The target is ComE operon protein 1 from Eubacteriales.

Target sequence: MPVEIVIHVEGMVEKTLVFDQEPTVQMVIDELDVGHEAALECLNMTVVLSHEDHLYIQKKQEGLISLNKASKVELMEIKGIGEKRAEAIIAARPFSRLEDLLNVKGIGEKSYQNYRPYLCL

Starting nanobody, numbered sequentially along the chain: QVQLVESGGGPVEAGGSLRLSCAASGRTDSIRGMAWFRQAPGKEREFLSVLRLSDGSASIADSVKGRFTMSRDPAKITVYLQMNGLKPEDTAVYYCAAGFRRPSRYPGYNVYDLDWGQGTQVTVSS

All structures and binding outcomes here are computed predictions, and none has been tested by experiment.

## Candidate 1

After G108F, the binder is predicted to bind more loosely than the starting design, which remains the current lead. In CDR3, the backbone of G108 hydrogen-bonds to target Q21; with phenylalanine there, the complex cannot be placed reliably. The loop may need glycine's flexibility, or may lack room for a ring.

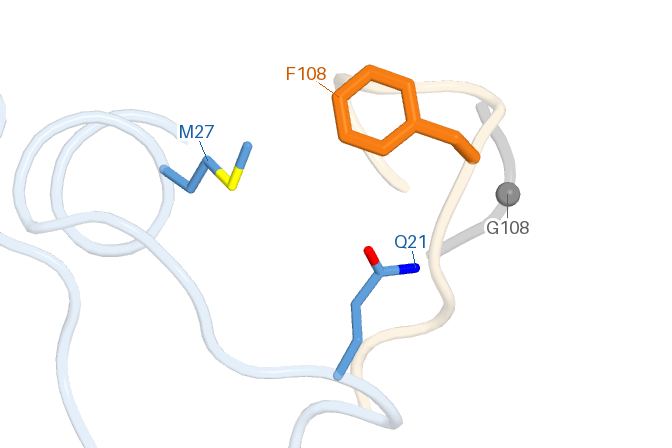
G108F beside target Q21 and M27, with old side chains in gray, new ones in orange and target residues in blue. The close-ups each come from a single predicted structure, whose polar contacts are dashed; the text goes by what most predictions agree on, which may be fewer bonds.

## Candidate 2

With Y106K/G108F in place, the binder is expected to bind much worse, and both edits are dropped. Y106, in CDR3, lies against target M27 and D30 and hydrogen-bonds to D30. The edited binder has no dependable docking. The loss exceeds that of G108F alone, suggesting that lysine cannot replace the tyrosine despite a charge that complements D30.

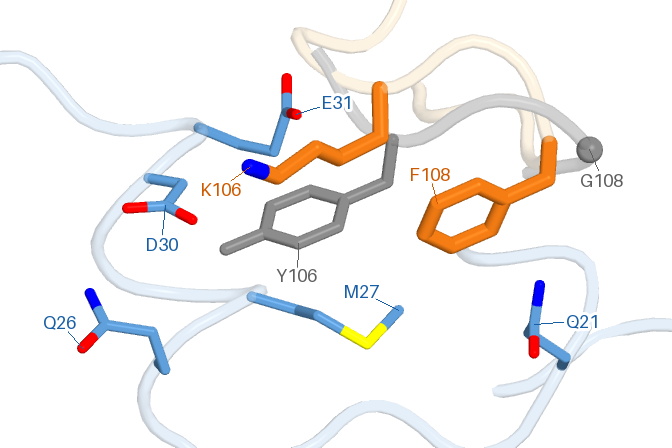
Y106K/G108F with target Q21, Q26, M27, D30 and E31.

## Candidate 3

Should the binder carry V50I/Y109R, its affinity is predicted to rise, and this candidate becomes the current lead. In CDR2, I50 rests against target E4 as valine did. In CDR3, R109 reproduces the tyrosine's contacts, lying along target Q21 and M27 and hydrogen-bonding to the E22 backbone. Unchanged contacts do not explain the gain. Isoleucine may fill space better, or arginine may suit the acidic surroundings, but the edits are not separated here.

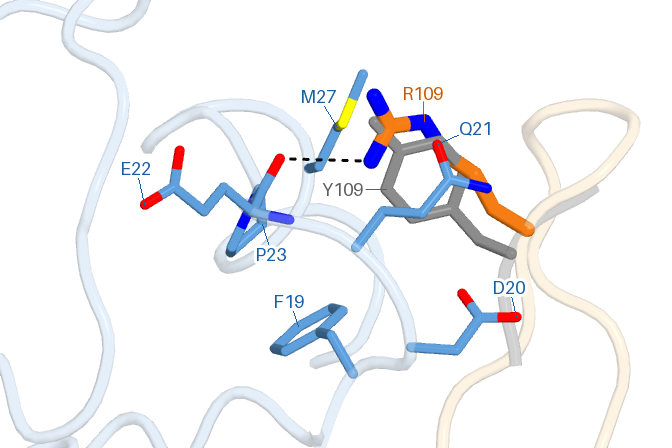
Y109R with target F19 through P23 and M27.

## Candidate 4

With R52E, the binder appears in the model to underperform the current lead, so arginine stays. R52, in CDR2, only grazes target P2 and E4, and glutamate makes no lasting contact. A new hydrogen bond from binder R105 to the target D30 backbone does not compensate. Placing a negative charge near E4 is a plausible cause.

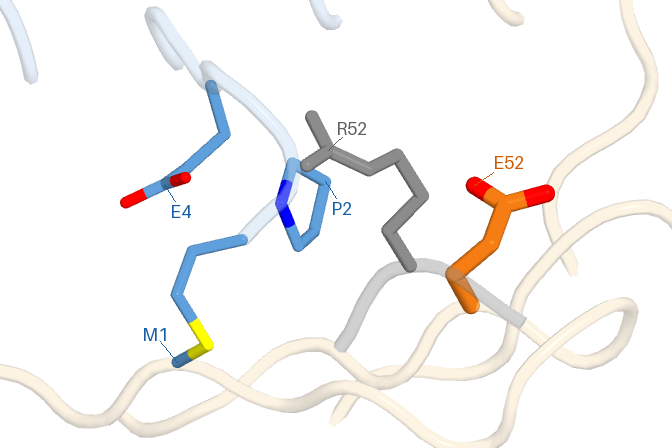
R52E near target M1, P2 and E4.

## Candidate 5

On testing R102H/L114F in CDR3, modelled binding drops, and neither edit is kept. R102 forms a salt bridge with target E31, which histidine only brushes. L114 sits against T16 and V18 on a target strand, whereas phenylalanine retains only V18. Either loss could account for the result.

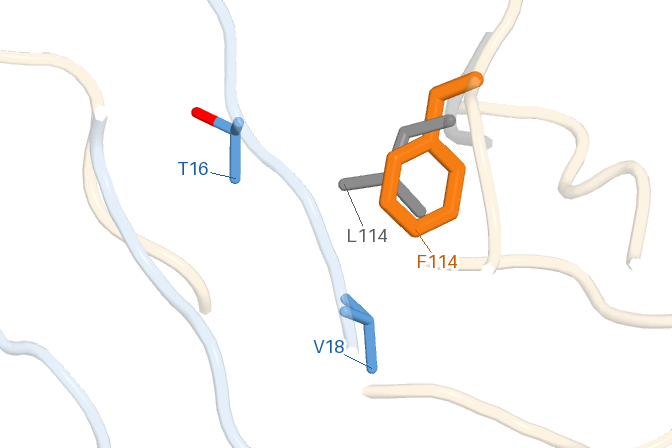
L114F with target T16 and V18.

## Candidate 6

R109Y/N110I leaves the predicted hold on the target about as it was, and the current lead stands. Y109 makes the same contacts as arginine. In CDR3, I110 loses the asparagine's side-chain hydrogen bond to target D20 but keeps the backbone bonds and close contact with it. Unless the edits offset each other, both positions allow some variety.

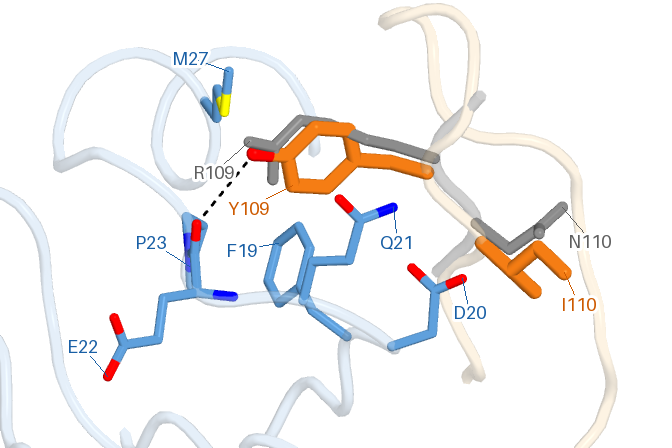
R109Y/N110I with target F19 through P23 and M27.

## Candidate 7

After S104T/R105P in CDR3, the binder is predicted to bind more tightly, and this candidate becomes the current lead. T104 preserves the serine's hydrogen bond to target E31. R105 lay against target D30, while proline only skims D30 and E31. Elsewhere, binder I50 gains contact with target V18. Proline and the branched threonine may steady the loop in its bound shape, although neither can be credited alone.

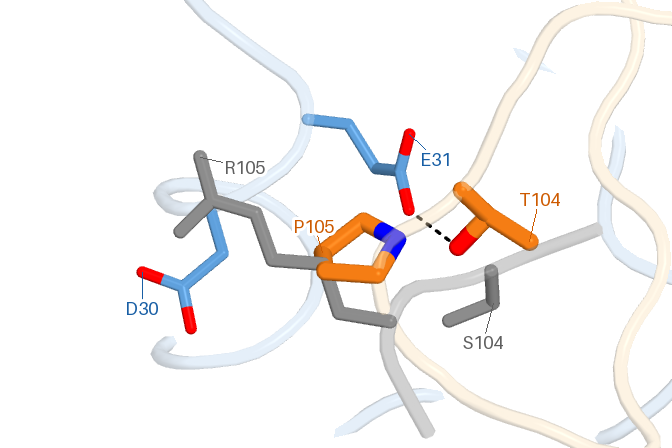
S104T/R105P with target D30 and E31.

## Candidate 8

With T104Y in place, the binder is expected to bind far worse, so threonine stays. Tyrosine leans on target F19 and E31 but gives up the hydrogen bond to E31, and framework residue F37 of the binder loses contact with target H8. Serine and threonine both make that bond, so the site seems to suit a small side chain bearing a hydroxyl.

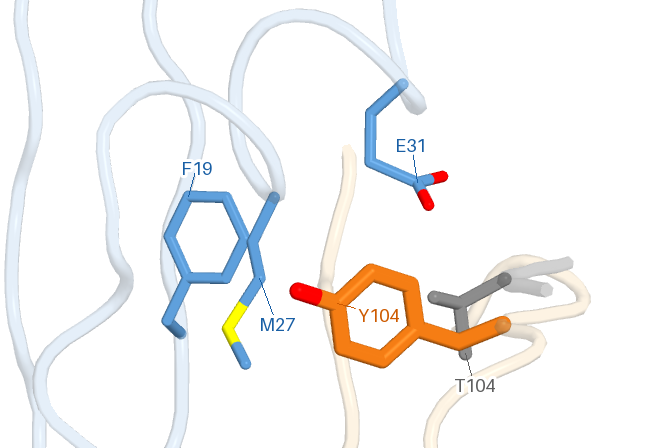
T104Y with target F19, M27 and E31.

## Candidate 9

Should the binder carry N110I alone, its affinity is expected to hold roughly steady; the edit is not adopted. The side-chain hydrogen bond to target D20 again disappears while the backbone bonds persist, and binder F37 picks up target T16. Position 110 apparently works mainly through its backbone. This also hints that restoring Y109 in candidate 6 cost little.

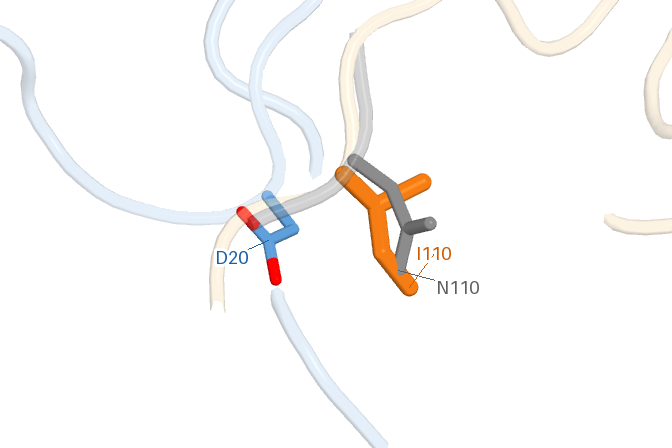
N110I beside target D20.

## Candidate 10

With Y106F, the binder is predicted to fall far short of the current lead, and tyrosine is retained. The edit removes only the hydroxyl, yet no reliable bound arrangement emerges. Phenylalanine could in principle still cover target M27, so the tyrosine's hydrogen bond to target D30 is probably a key anchor.

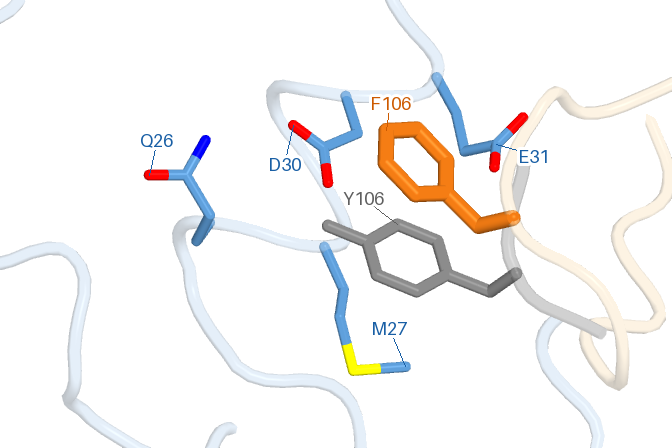
Y106F with target Q26, M27, D30 and E31.

## Candidate 11

On testing R102I/N110H, modelled binding stays about level, and the current lead is unchanged. R102 forms a salt bridge and a backbone hydrogen bond with target E31, but also sits near the like charge of target K15. Isoleucine gives up all of these and lightly touches target L17 and E31, so relief from repulsion may offset the lost attraction. H110 keeps the backbone bonds to target D20, and binder D113 settles against K15.

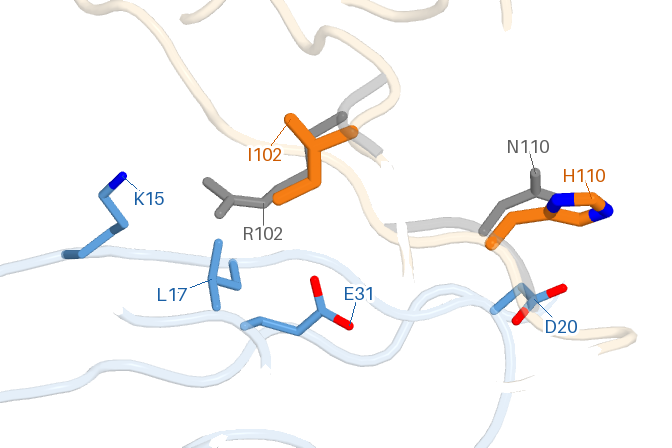
R102I/N110H with target K15, L17, D20 and E31.

## Candidate 12

V111R leaves the predicted hold on the target far looser and is discarded. V111, in CDR3, nestles against target F19 and E31; with arginine, the docking becomes uncertain. Although E31 offers an opposite charge, a long, charged side chain probably does not fit the space that valine fills.

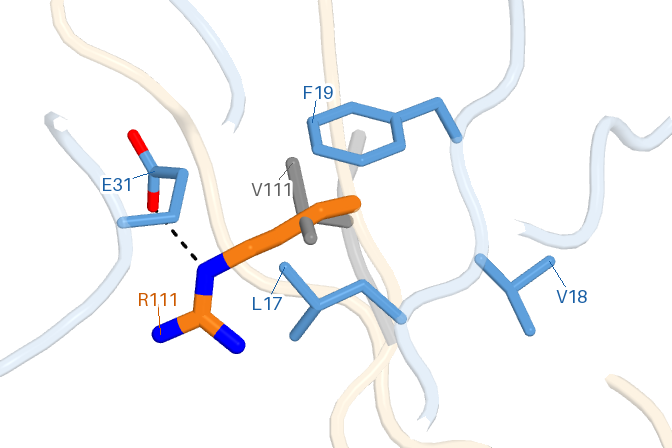
V111R with target L17, V18, F19 and E31.

## Candidate 13

After R102G/R109G, the binder is predicted to bind far more loosely, and both arginines stay. Glycines cannot supply the salt bridge from R102 to target E31 or the side-chain contact of R109 with target Q21 and M27, and no trustworthy complex results. Since position 102 tolerated isoleucine in candidate 11, the loss at 109 may matter more, though the glycines could also simply slacken the loop.

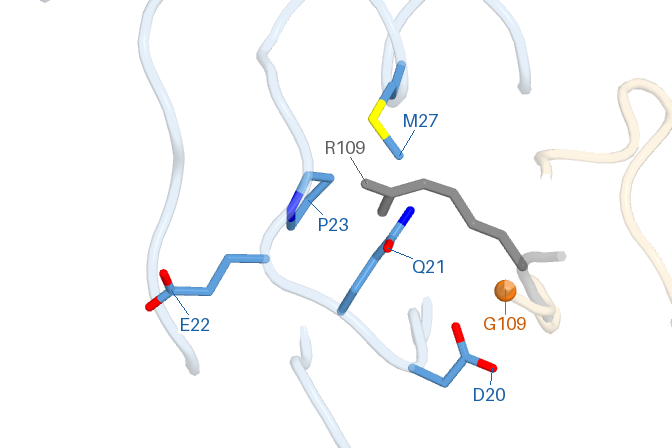
R109G with target D20 through P23 and M27.

## Candidate 14

With V111Y in place, the binder is expected to bind much worse, so valine is kept. The fit against target F19 and E31 gives way to a complex that cannot be placed with confidence. An aromatic ring fares like arginine here, which points to size as the shared problem.

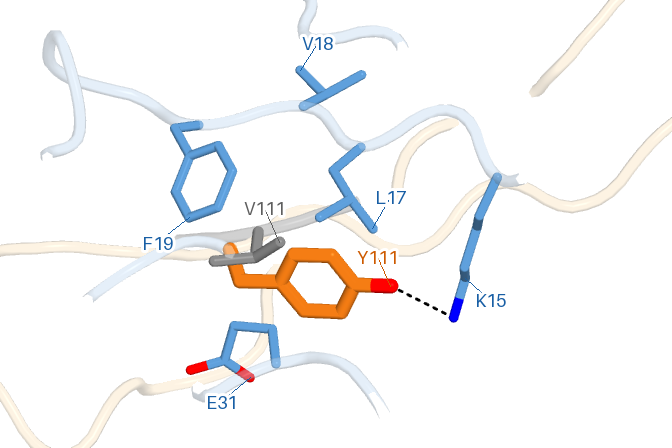
V111Y with target K15, L17, V18, F19 and E31.

## Candidate 15

Should the binder carry R109K/D113G, its affinity is predicted to fall sharply; neither edit is retained. R109 hydrogen-bonds to the backbone of target Q21 and E22, and D113, in CDR3, forms a salt bridge with target K15. The edited binder finds no convincing position. Glycine cannot make that bridge, and lysine lacks the flat end group common to arginine and tyrosine, but their shares of the loss are unresolved.

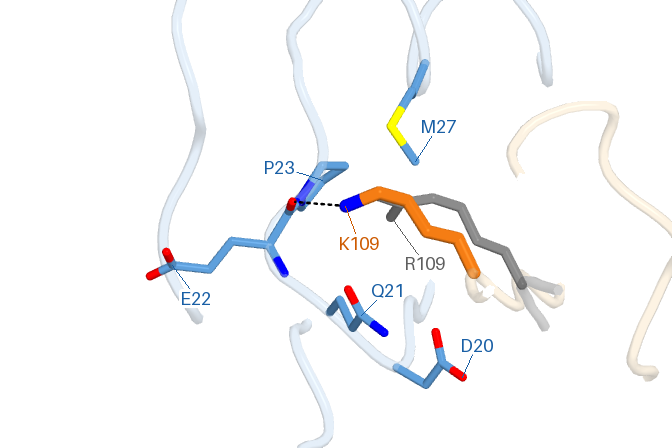
R109K with target D20 through P23 and M27.

## Candidate 16

With G99Y, the binder appears in the model to outbind the current lead, and replaces it. G99, near the start of CDR3, makes no persistent target contact. Tyrosine hydrogen-bonds to target E4 and rests against E4 and V18, apparently filling unused space with a ring and a hydroxyl suited to this mixed surface. Binder F37 also trades target V6 and H8 for T16, and binder R52 meets target V3.

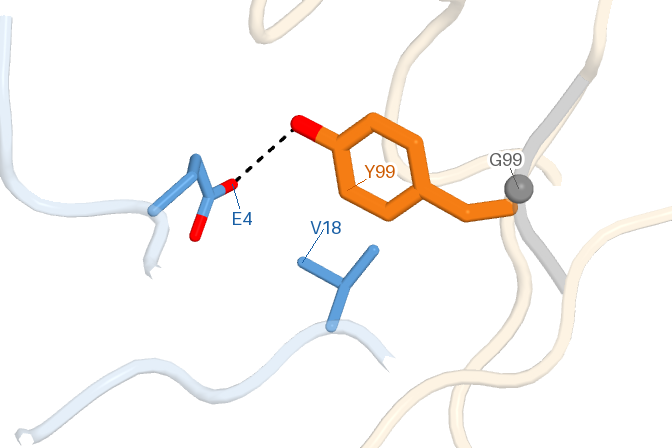
G99Y with target E4 and V18.

## Candidate 17

On testing D113N, modelled binding drops, and aspartate stays. The salt bridge to target K15 gives way to glancing contact with target K15 and L17. Asparagine is nearly the same size but neutral, so the negative charge is probably what matters.

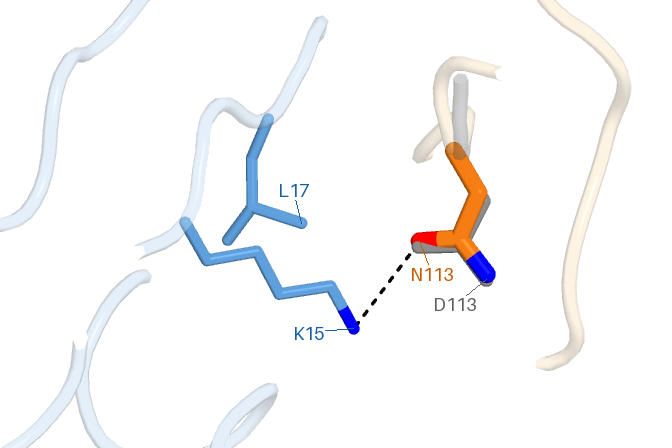
D113N with target K15 and L17.

## The resulting design

Candidate 16 is the best design overall, carrying V50I/G99Y/S104T/R105P/Y109R. It is predicted to bind far better than the starting nanobody, with a confidently modelled interface.

Final sequence: QVQLVESGGGPVEAGGSLRLSCAASGRTDSIRGMAWFRQAPGKEREFLSILRLSDGSASIADSVKGRFTMSRDPAKITVYLQMNGLKPEDTAVYYCAAYFRRPTPYPGRNVYDLDWGQGTQVTVSS

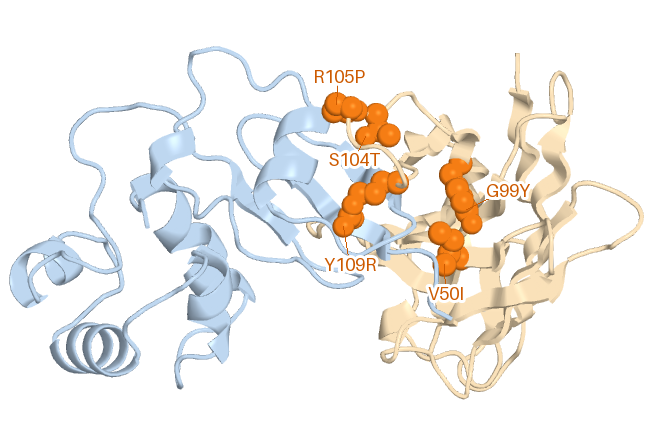
The whole final complex, with the target in pale blue, the binder in pale orange and side chains that differ from the start as orange spheres.

## What the target wants

The predictions favor a CDR3 that pairs its backbone with target V18 and D20, through binder positions 112 and 110, and anchors on the target helix bearing M27, D30 and E31. Against that helix, they favor tyrosine at binder position 106 for its hydroxyl, a small hydroxyl-bearing residue at 104 and a compact valine at 111. Glycine is preferred at 108, and either arginine or tyrosine serves at 109. Along the target strands, binder D113 supplies a negative charge for K15, and binder Y99 reaches E4 and V18.

I50 and P105 belong to favorable pairs of edits, but their individual contributions are unknown. Binder position 110 accepts varied side chains, and 102 tolerates isoleucine, at least alongside H110.

The predictions disfavor large side chains at binder positions 104, 108 and 111, loss of the hydroxyl at 106, loss of the charge at 113, and glutamate at 52 near the target's acidic E4.